Scientist: The target is a DUF2442 domain-containing protein from Pedobacter, possibly just one domain of it, and the binder is a nanobody.

Target sequence: MIRFDLQYKGRKLTIDPQENGVYRIMDGEEKIGVIYATIDNGNIGWSTQDELPNDFVKELGSLITEHNDSSS

Starting nanobody: ELQLVESGGGLVQAGGSLTVSCAASGFTLNFYPMGWSRQAPGKERELVAGIAPLGNTNYADTVKGRFTISRDNAKNTLYLQMNSLKPEDTAMYYCARLRPGPRPGTVIEAYWGQGTQVTVSG

A model of the two together, with the target as the first chain:
């Protein structure tokens, strides 16, 4: 998978996909954190081990999902 | 392009076991949430097992403890091992690439194959 850019609340963030669906989030050269998809109770969610706001992780996950669907 | 091809279905006696397989092409399956769904005649399609990119799994209550989802990344292949099969497990089984649905707590099959039939006789 190839890194790509997203617009999030007026910010340009670079999404750097890693192996096994882990996504590194960058603002320019600054690493913001890492998020990844999970499956729990029949639902797909997004999680992080970093100190990131829950809404940020959910919203970025949604944008990444839309990007992945558009790439097919 | 993107293809999911299921195989391994067949006729099996109640109490028996069966493994179905799904060969993926056009994408690397371990980058996406993947799952198995099934549909019996006259019933709604049901997601029975899922596996997230980092390997965590989830099962419908109706199959928990009997079914196991797994994958072989080198072969780009998804598996469903079905044990202690019951007649109510009779269905067409579909391999799917999953995504969150538009409403919270929903799942959508973004892509799925043509399915493989599993028939469990008593």
């Amino acid at each position: 998978m190839i890194r790509f850019d997203l617009q999030y609340k007026g910010r340009k963030l670079t999404i750097d996909p890693q192996e096994n669906g882990v996504y590194r989030i960058m603002d320019g050269e600054e690493k913001i954190g890492v998020i990844y998809a999970t499956i729990d109770n029949g639902n797909i969610g997004w999680s992080t081990q970093d100190e990131l706001p829950n809404d940020f992780v959910k919203e970025l996950g949604s944008l990444i999902t839309e990007h992945n669907d558009s790439s097919s | 392009e993107l293809q999911l091809v299921e195989s391994g279905g067949g006729l099996v006696q109640a109490g028996g076991s069966l493994t179905v397989s799904c060969a993926a092409s056009g994408f690397t399956l371990n980058f996406y949430p993947m799952g198995w769904s099934r549909q019996a005649p006259g019933k709604e399609r049901e997601l029975v097992a899922g596996i997230a990119p980092l390997g965590n799994t989830n099962y419908a209550d109706t199959v928990k403890g009997r079914f196991t989802i797994s994958r072989d990344n080198a072969k780009n292949t998804l598996y469903l091992q079905m044990n202690s099969l019951k007649p109510e497990d009779t269905a067409m089984y579909y391999c799917a690439r999953l995504r969150p649905g538009p409403r919270p707590g929903t799942v959508i099959e973004a892509y799925w194959g043509q399915g493989t039939q599993v028939t469990v006789s008593g």

Where do they meet?

Colleague: The site spans the target's strands and loops around P17 to Y23 and Y36 to I44, its helical T65, N68 and D69, and its terminal M1 and S72. Numbering is sequential along each chain, with no antibody scheme. All structures and binding effects here are predictions, not measurements.

Scientist: With the starting nanobody as the parent sequence, which way does Y32N+L98Q shift affinity?

Colleague: Sharply downward, by prediction. Y32 in CDR1 rests against target N68, while L98 in CDR3 grazes target I39 and I44. The mutant has no reliable bound arrangement. Losing an aromatic ring or putting an amide beside isoleucines could each be responsible.

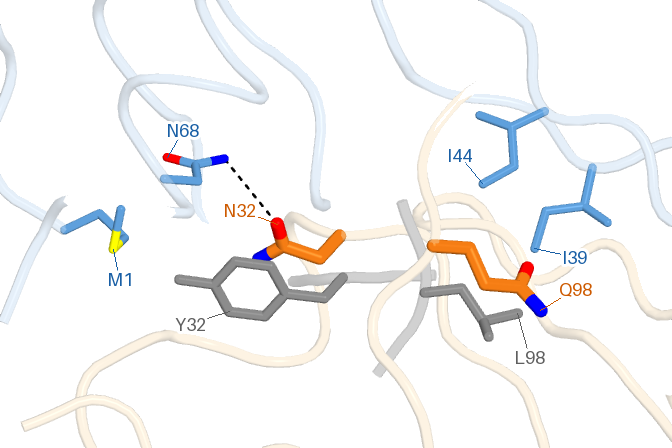
Y32N+L98Q with target M1, I39, I44 and N68, showing old side chains in gray, new ones in orange and target residues in blue. The close-ups each come from a single predicted structure, whose polar contacts are dashed; the discussion ignores those that don't recur across predictions.

Scientist: How does L98V bind compared with the parent sequence?

Colleague: About as tightly in the predictions, so L98 stays. Valine settles against target I44, where leucine only brushes I39 and I44. Either hydrophobic side chain seems acceptable beside this nonpolar patch.

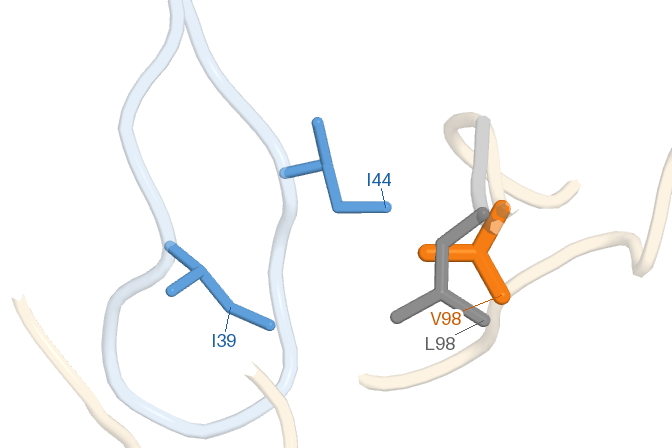
L98V with target I39 and I44.

Scientist: Would you expect P100I to help the nanobody engage?

Colleague: No, I expect it to hinder engagement badly. P100 in CDR3 lies against target I44, and the mutant cannot be placed with confidence. Isoleucine is also nonpolar, so proline's compact ring or its restraint of the loop may be what matters.

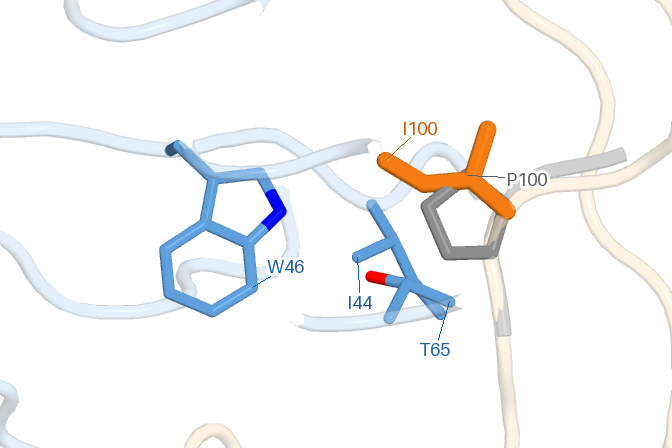
P100I with target I44, W46 and T65.

Scientist: Is F31R a gain, a loss or neutral for binding?

Colleague: A predicted gain, and this mutant becomes the parent sequence. F31 in CDR1 contacts target M1, Q18, E19 and G21, whereas arginine keeps close contact only with M1. That does not explain the gain. A positive charge near target E19 might help, though no salt bridge appears.

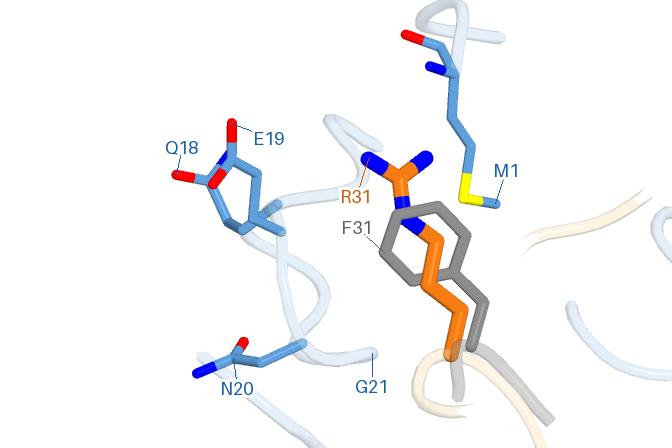
F31R with target M1, Q18, E19, N20 and G21.

Scientist: How should R31K rank against the parent sequence?

Colleague: Far below it in predicted binding. Lysine retains both the charge and the contact with target M1, so the contacts leave this unexplained. Positive charge alone seems insufficient here.

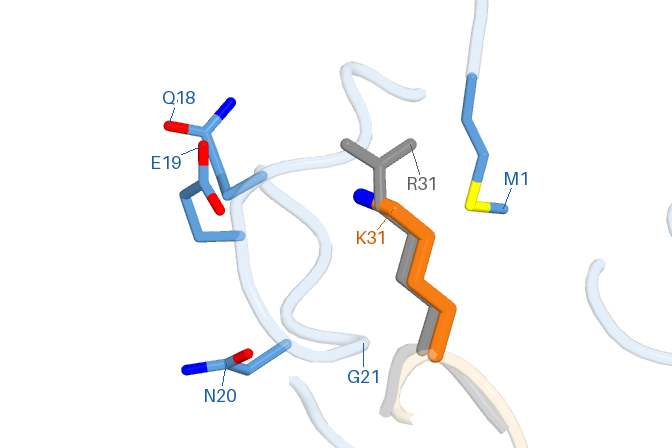
R31K with target M1, Q18, E19, N20 and G21.

Scientist: In which direction does R99E move affinity?

Colleague: Downward, with a large computed drop. R99 in CDR3 leans on target T65 and forms a salt bridge with target D69. The mutant has no dependable pose, plausibly because glutamate turns attraction to that aspartate into repulsion.

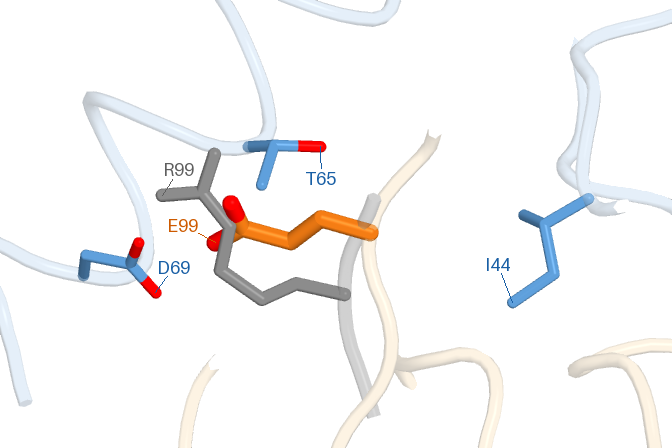
R99E with target I44, T65 and D69.

Scientist: Describe how A52M binds relative to the parent sequence.

Colleague: Much more weakly, as modelled. A52 in CDR2 sits against the target strand at T38 and I39, and no convincing complex emerges with methionine. A space that fits a methyl group probably cannot hold the longer chain.

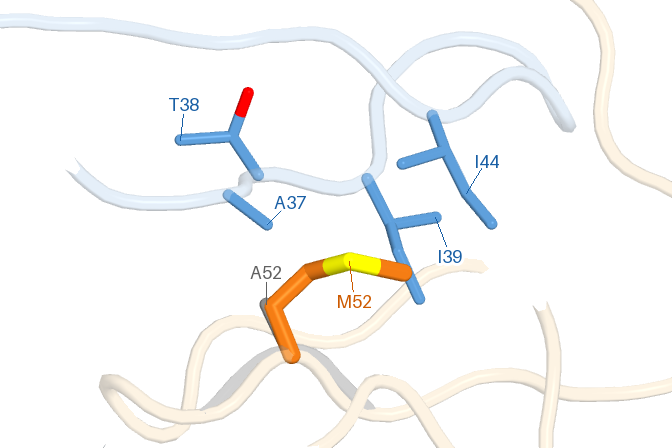
A52M laid onto the parent sequence's pose, with target A37, T38, I39 and I44.

Scientist: Should R31K+Y111L help engagement?

Colleague: No, it is predicted to hinder it. Binder position 31 trades its contact with target M1 for glancing ones with G21 and Y23. Y111 in CDR3 skims target D69 and S72, while leucine makes no consistent contact. The loss is milder than with R31K alone, so lysine is the likely liability.

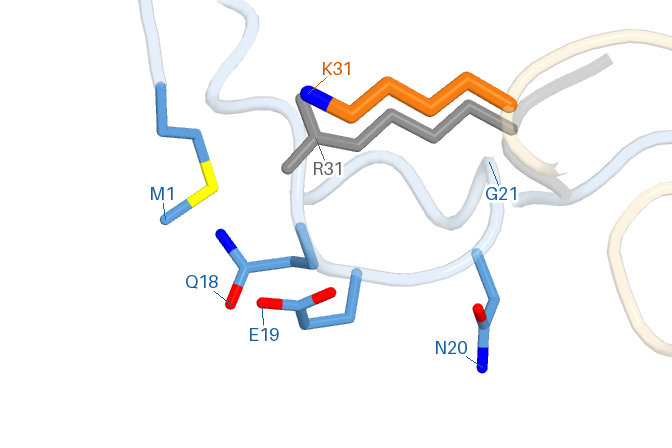
The R31K replacement with target M1, Q18, E19, N20 and G21.

Scientist: Would you label L54Q+N56Y gain, loss or neutral?

Colleague: A large predicted loss. In CDR2, L54 nestles against target N20, V22 and Y36, and N56 hydrogen-bonds to the backbone of target I39. The mutant's placement is uncertain. Glutamine may weaken the hydrophobic contact and tyrosine may be too bulky to keep the bond, but their effects cannot be separated.

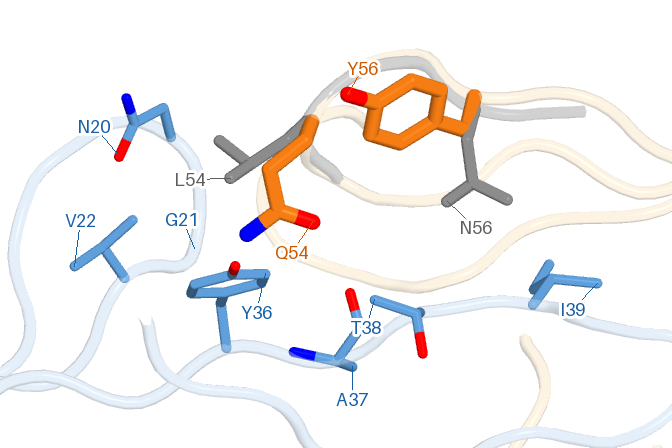
L54Q+N56Y laid onto the parent sequence's pose, with target N20 to V22 and Y36 to I39.

Scientist: Where does Y111H rank?

Colleague: Level with the parent sequence in predicted binding, so Y111 stays. Histidine hydrogen-bonds to target S72, which tyrosine only skims. A bond to the target's last residue may be too mobile or exposed to add much.

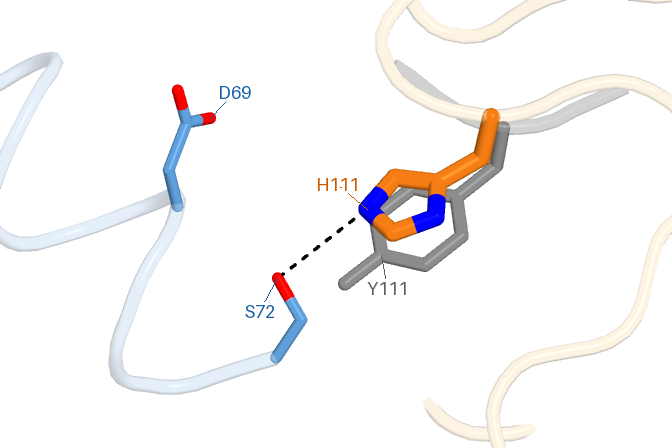
Y111H with target D69 and S72.

Scientist: Predict how G50T shifts affinity.

Colleague: Steeply downward, according to the prediction. G50 in CDR2 just reaches target I39, and the mutant lacks a trustworthy binding mode. There may be no room for a branched side chain, or the backbone may need glycine's freedom.

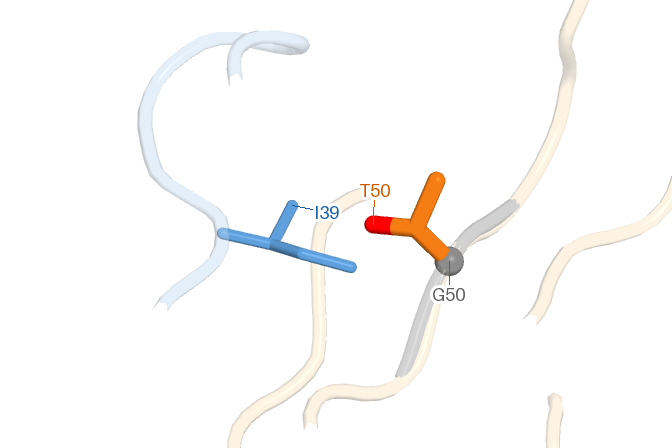
G50T laid onto the parent sequence's pose, with target I39.

Scientist: How does P33V compare in binding?

Colleague: It is predicted to bind more tightly and becomes the parent sequence, keeping R31. Like proline, valine at this CDR1 position meets target I39 and I44. Elsewhere, binder P53 gains contact with target G21, and the backbone of binder G105 hydrogen-bonds to target N43. Binder L54 and V107 lose contact with target N20 and N43, respectively. Valine may preserve the hydrophobic fit while letting the loops settle differently.

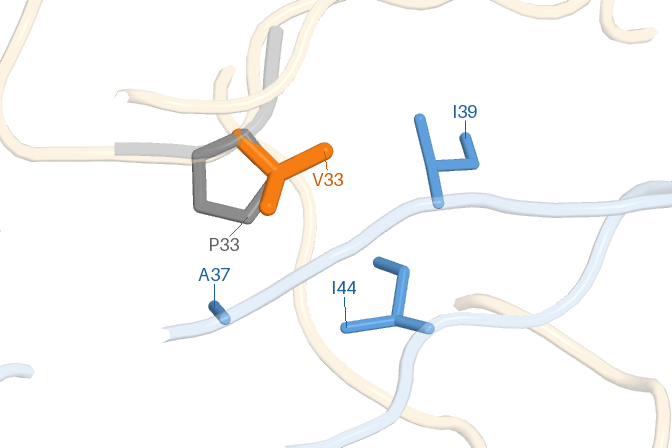
P33V with target A37, I39 and I44.

Scientist: Do you expect P53M to help?

Colleague: No, predicted engagement suffers greatly. Methionine in CDR2 keeps proline's contact with target G21 and adds A37, while binder N30 gains a hydrogen bond to the backbone of target E19. These added contacts do not account for the loss. Proline may be holding the loop in a useful shape.

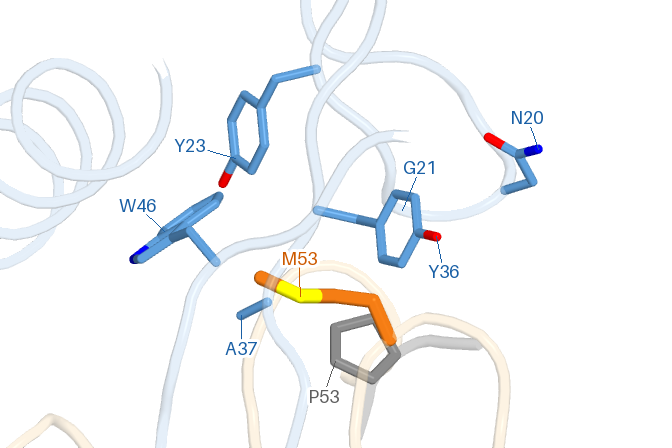
P53M with target N20, G21, Y23, Y36, A37 and W46.

Scientist: Gain, loss or neutral for A52G+N58S?

Colleague: A large computed loss. Both replacements are in CDR2. Glycine gives up alanine's contact with target T38 and only grazes I39. Serine retains asparagine's hydrogen bonds to the target backbone at N41 and G42 and its contacts with I39 and D40, but fits less closely against N41. Binder N56 gains contact with target T38, and binder G105 loses its bond to target N43. The missing methyl may leave a gap, though this mutant cannot settle the cause.

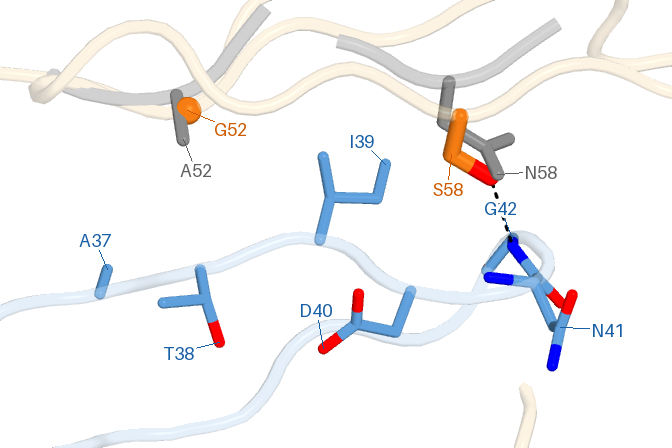
A52G+N58S with target A37 to G42.

Scientist: How should R31M+N58S be ranked?

Colleague: Above the parent sequence in predicted binding, and both replacements carry forward. In the parent sequence, R31 now only brushes target M1, P17 to E19, G21 and Y23, whereas methionine lies snugly against M1 and G21. Binder S58 keeps the backbone bonds to target N41 and G42 and the contact with I39, but no longer rests against D40 or N41. Binder V107 regains contact with target N43 as G105 loses its bond there.

Methionine's flexible, nonpolar chain may suit target M1, but neither replacement is isolated. Since serine is tolerated here, A52G looks the likelier cause of the previous loss.

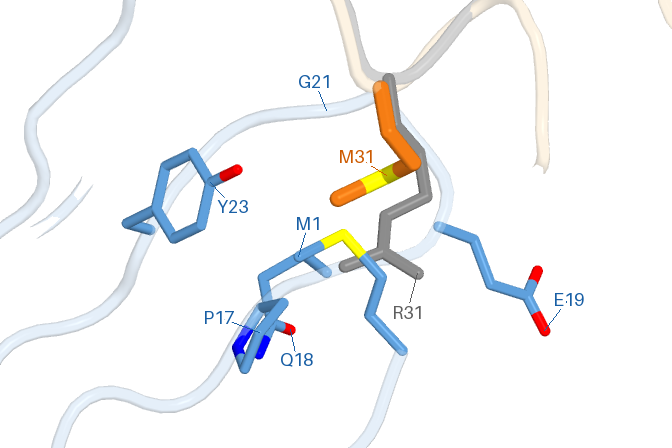
The R31M replacement with target M1, P17, Q18, E19, G21 and Y23.

Scientist: Which way does Y32F move affinity?

Colleague: Neither way; predicted affinity is about unchanged, and Y32 stays. Phenylalanine keeps the contact with target N68 and adds M1. The ring seems to suffice without the hydroxyl.

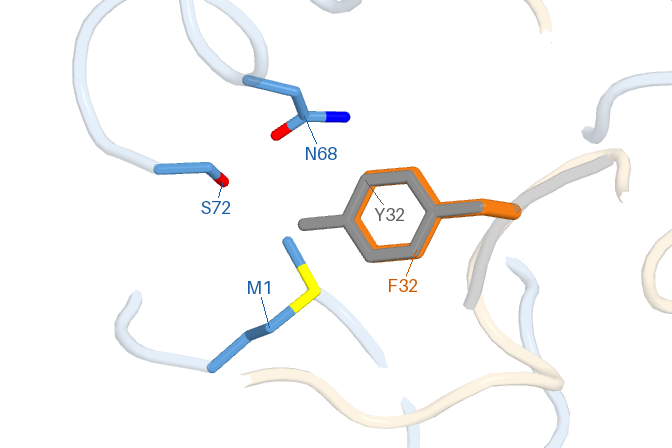
Y32F with target M1, N68 and S72.

Scientist: Which design is best overall?

Colleague: The one carrying F31M+P33V+N58S relative to the start. It is predicted to bind far better than the starting nanobody, with a confidently modelled interface.

Final sequence: ELQLVESGGGLVQAGGSLTVSCAASGFTLNMYVMGWSRQAPGKERELVAGIAPLGNTSYADTVKGRFTISRDNAKNTLYLQMNSLKPEDTAMYYCARLRPGPRPGTVIEAYWGQGTQVTVSG

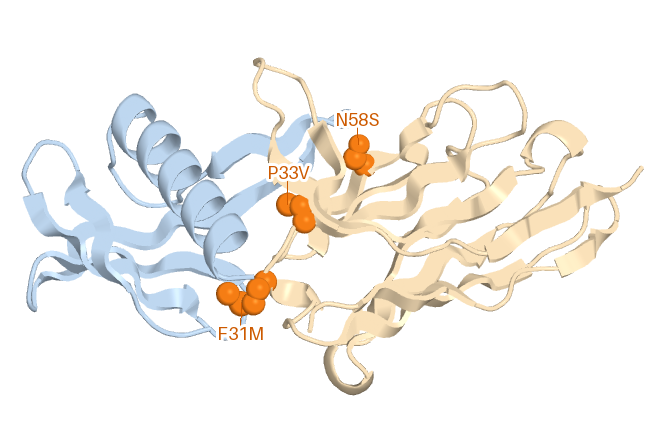
The whole final complex, with the target pale blue, the binder pale orange and the side chains that differ from the start as orange spheres.

Scientist: So what does this target want from a binder?

Colleague: The predictions favor compact nonpolar side chains against target I39 and I44, supplied by binder V33, P100 and V107, with leucine or valine at 98. Along the target helix, they favor binder R99 opposite D69 and an aromatic ring at binder position 32 beside N68.

In CDR2, they favor a close fit from G50, A52 and P53. The best design also keeps L54 against target V22 and Y36, with small polar side chains at 56 and 58 bonding to the target backbone. At binder position 31, arginine outranks phenylalanine, and methionine paired with S58 does better still. Position 111 accepts tyrosine or histidine.

The predictions argue against lysine at binder position 31, charge reversal at 99, added bulk at 50 or 52, and larger hydrophobic residues in place of P53 or P100. They also disfavor Y32N+L98Q, L54Q+N56Y and A52G+N58S as pairs. Overall, they appear to reward a close fit and suitable loop shape more than extra contacts.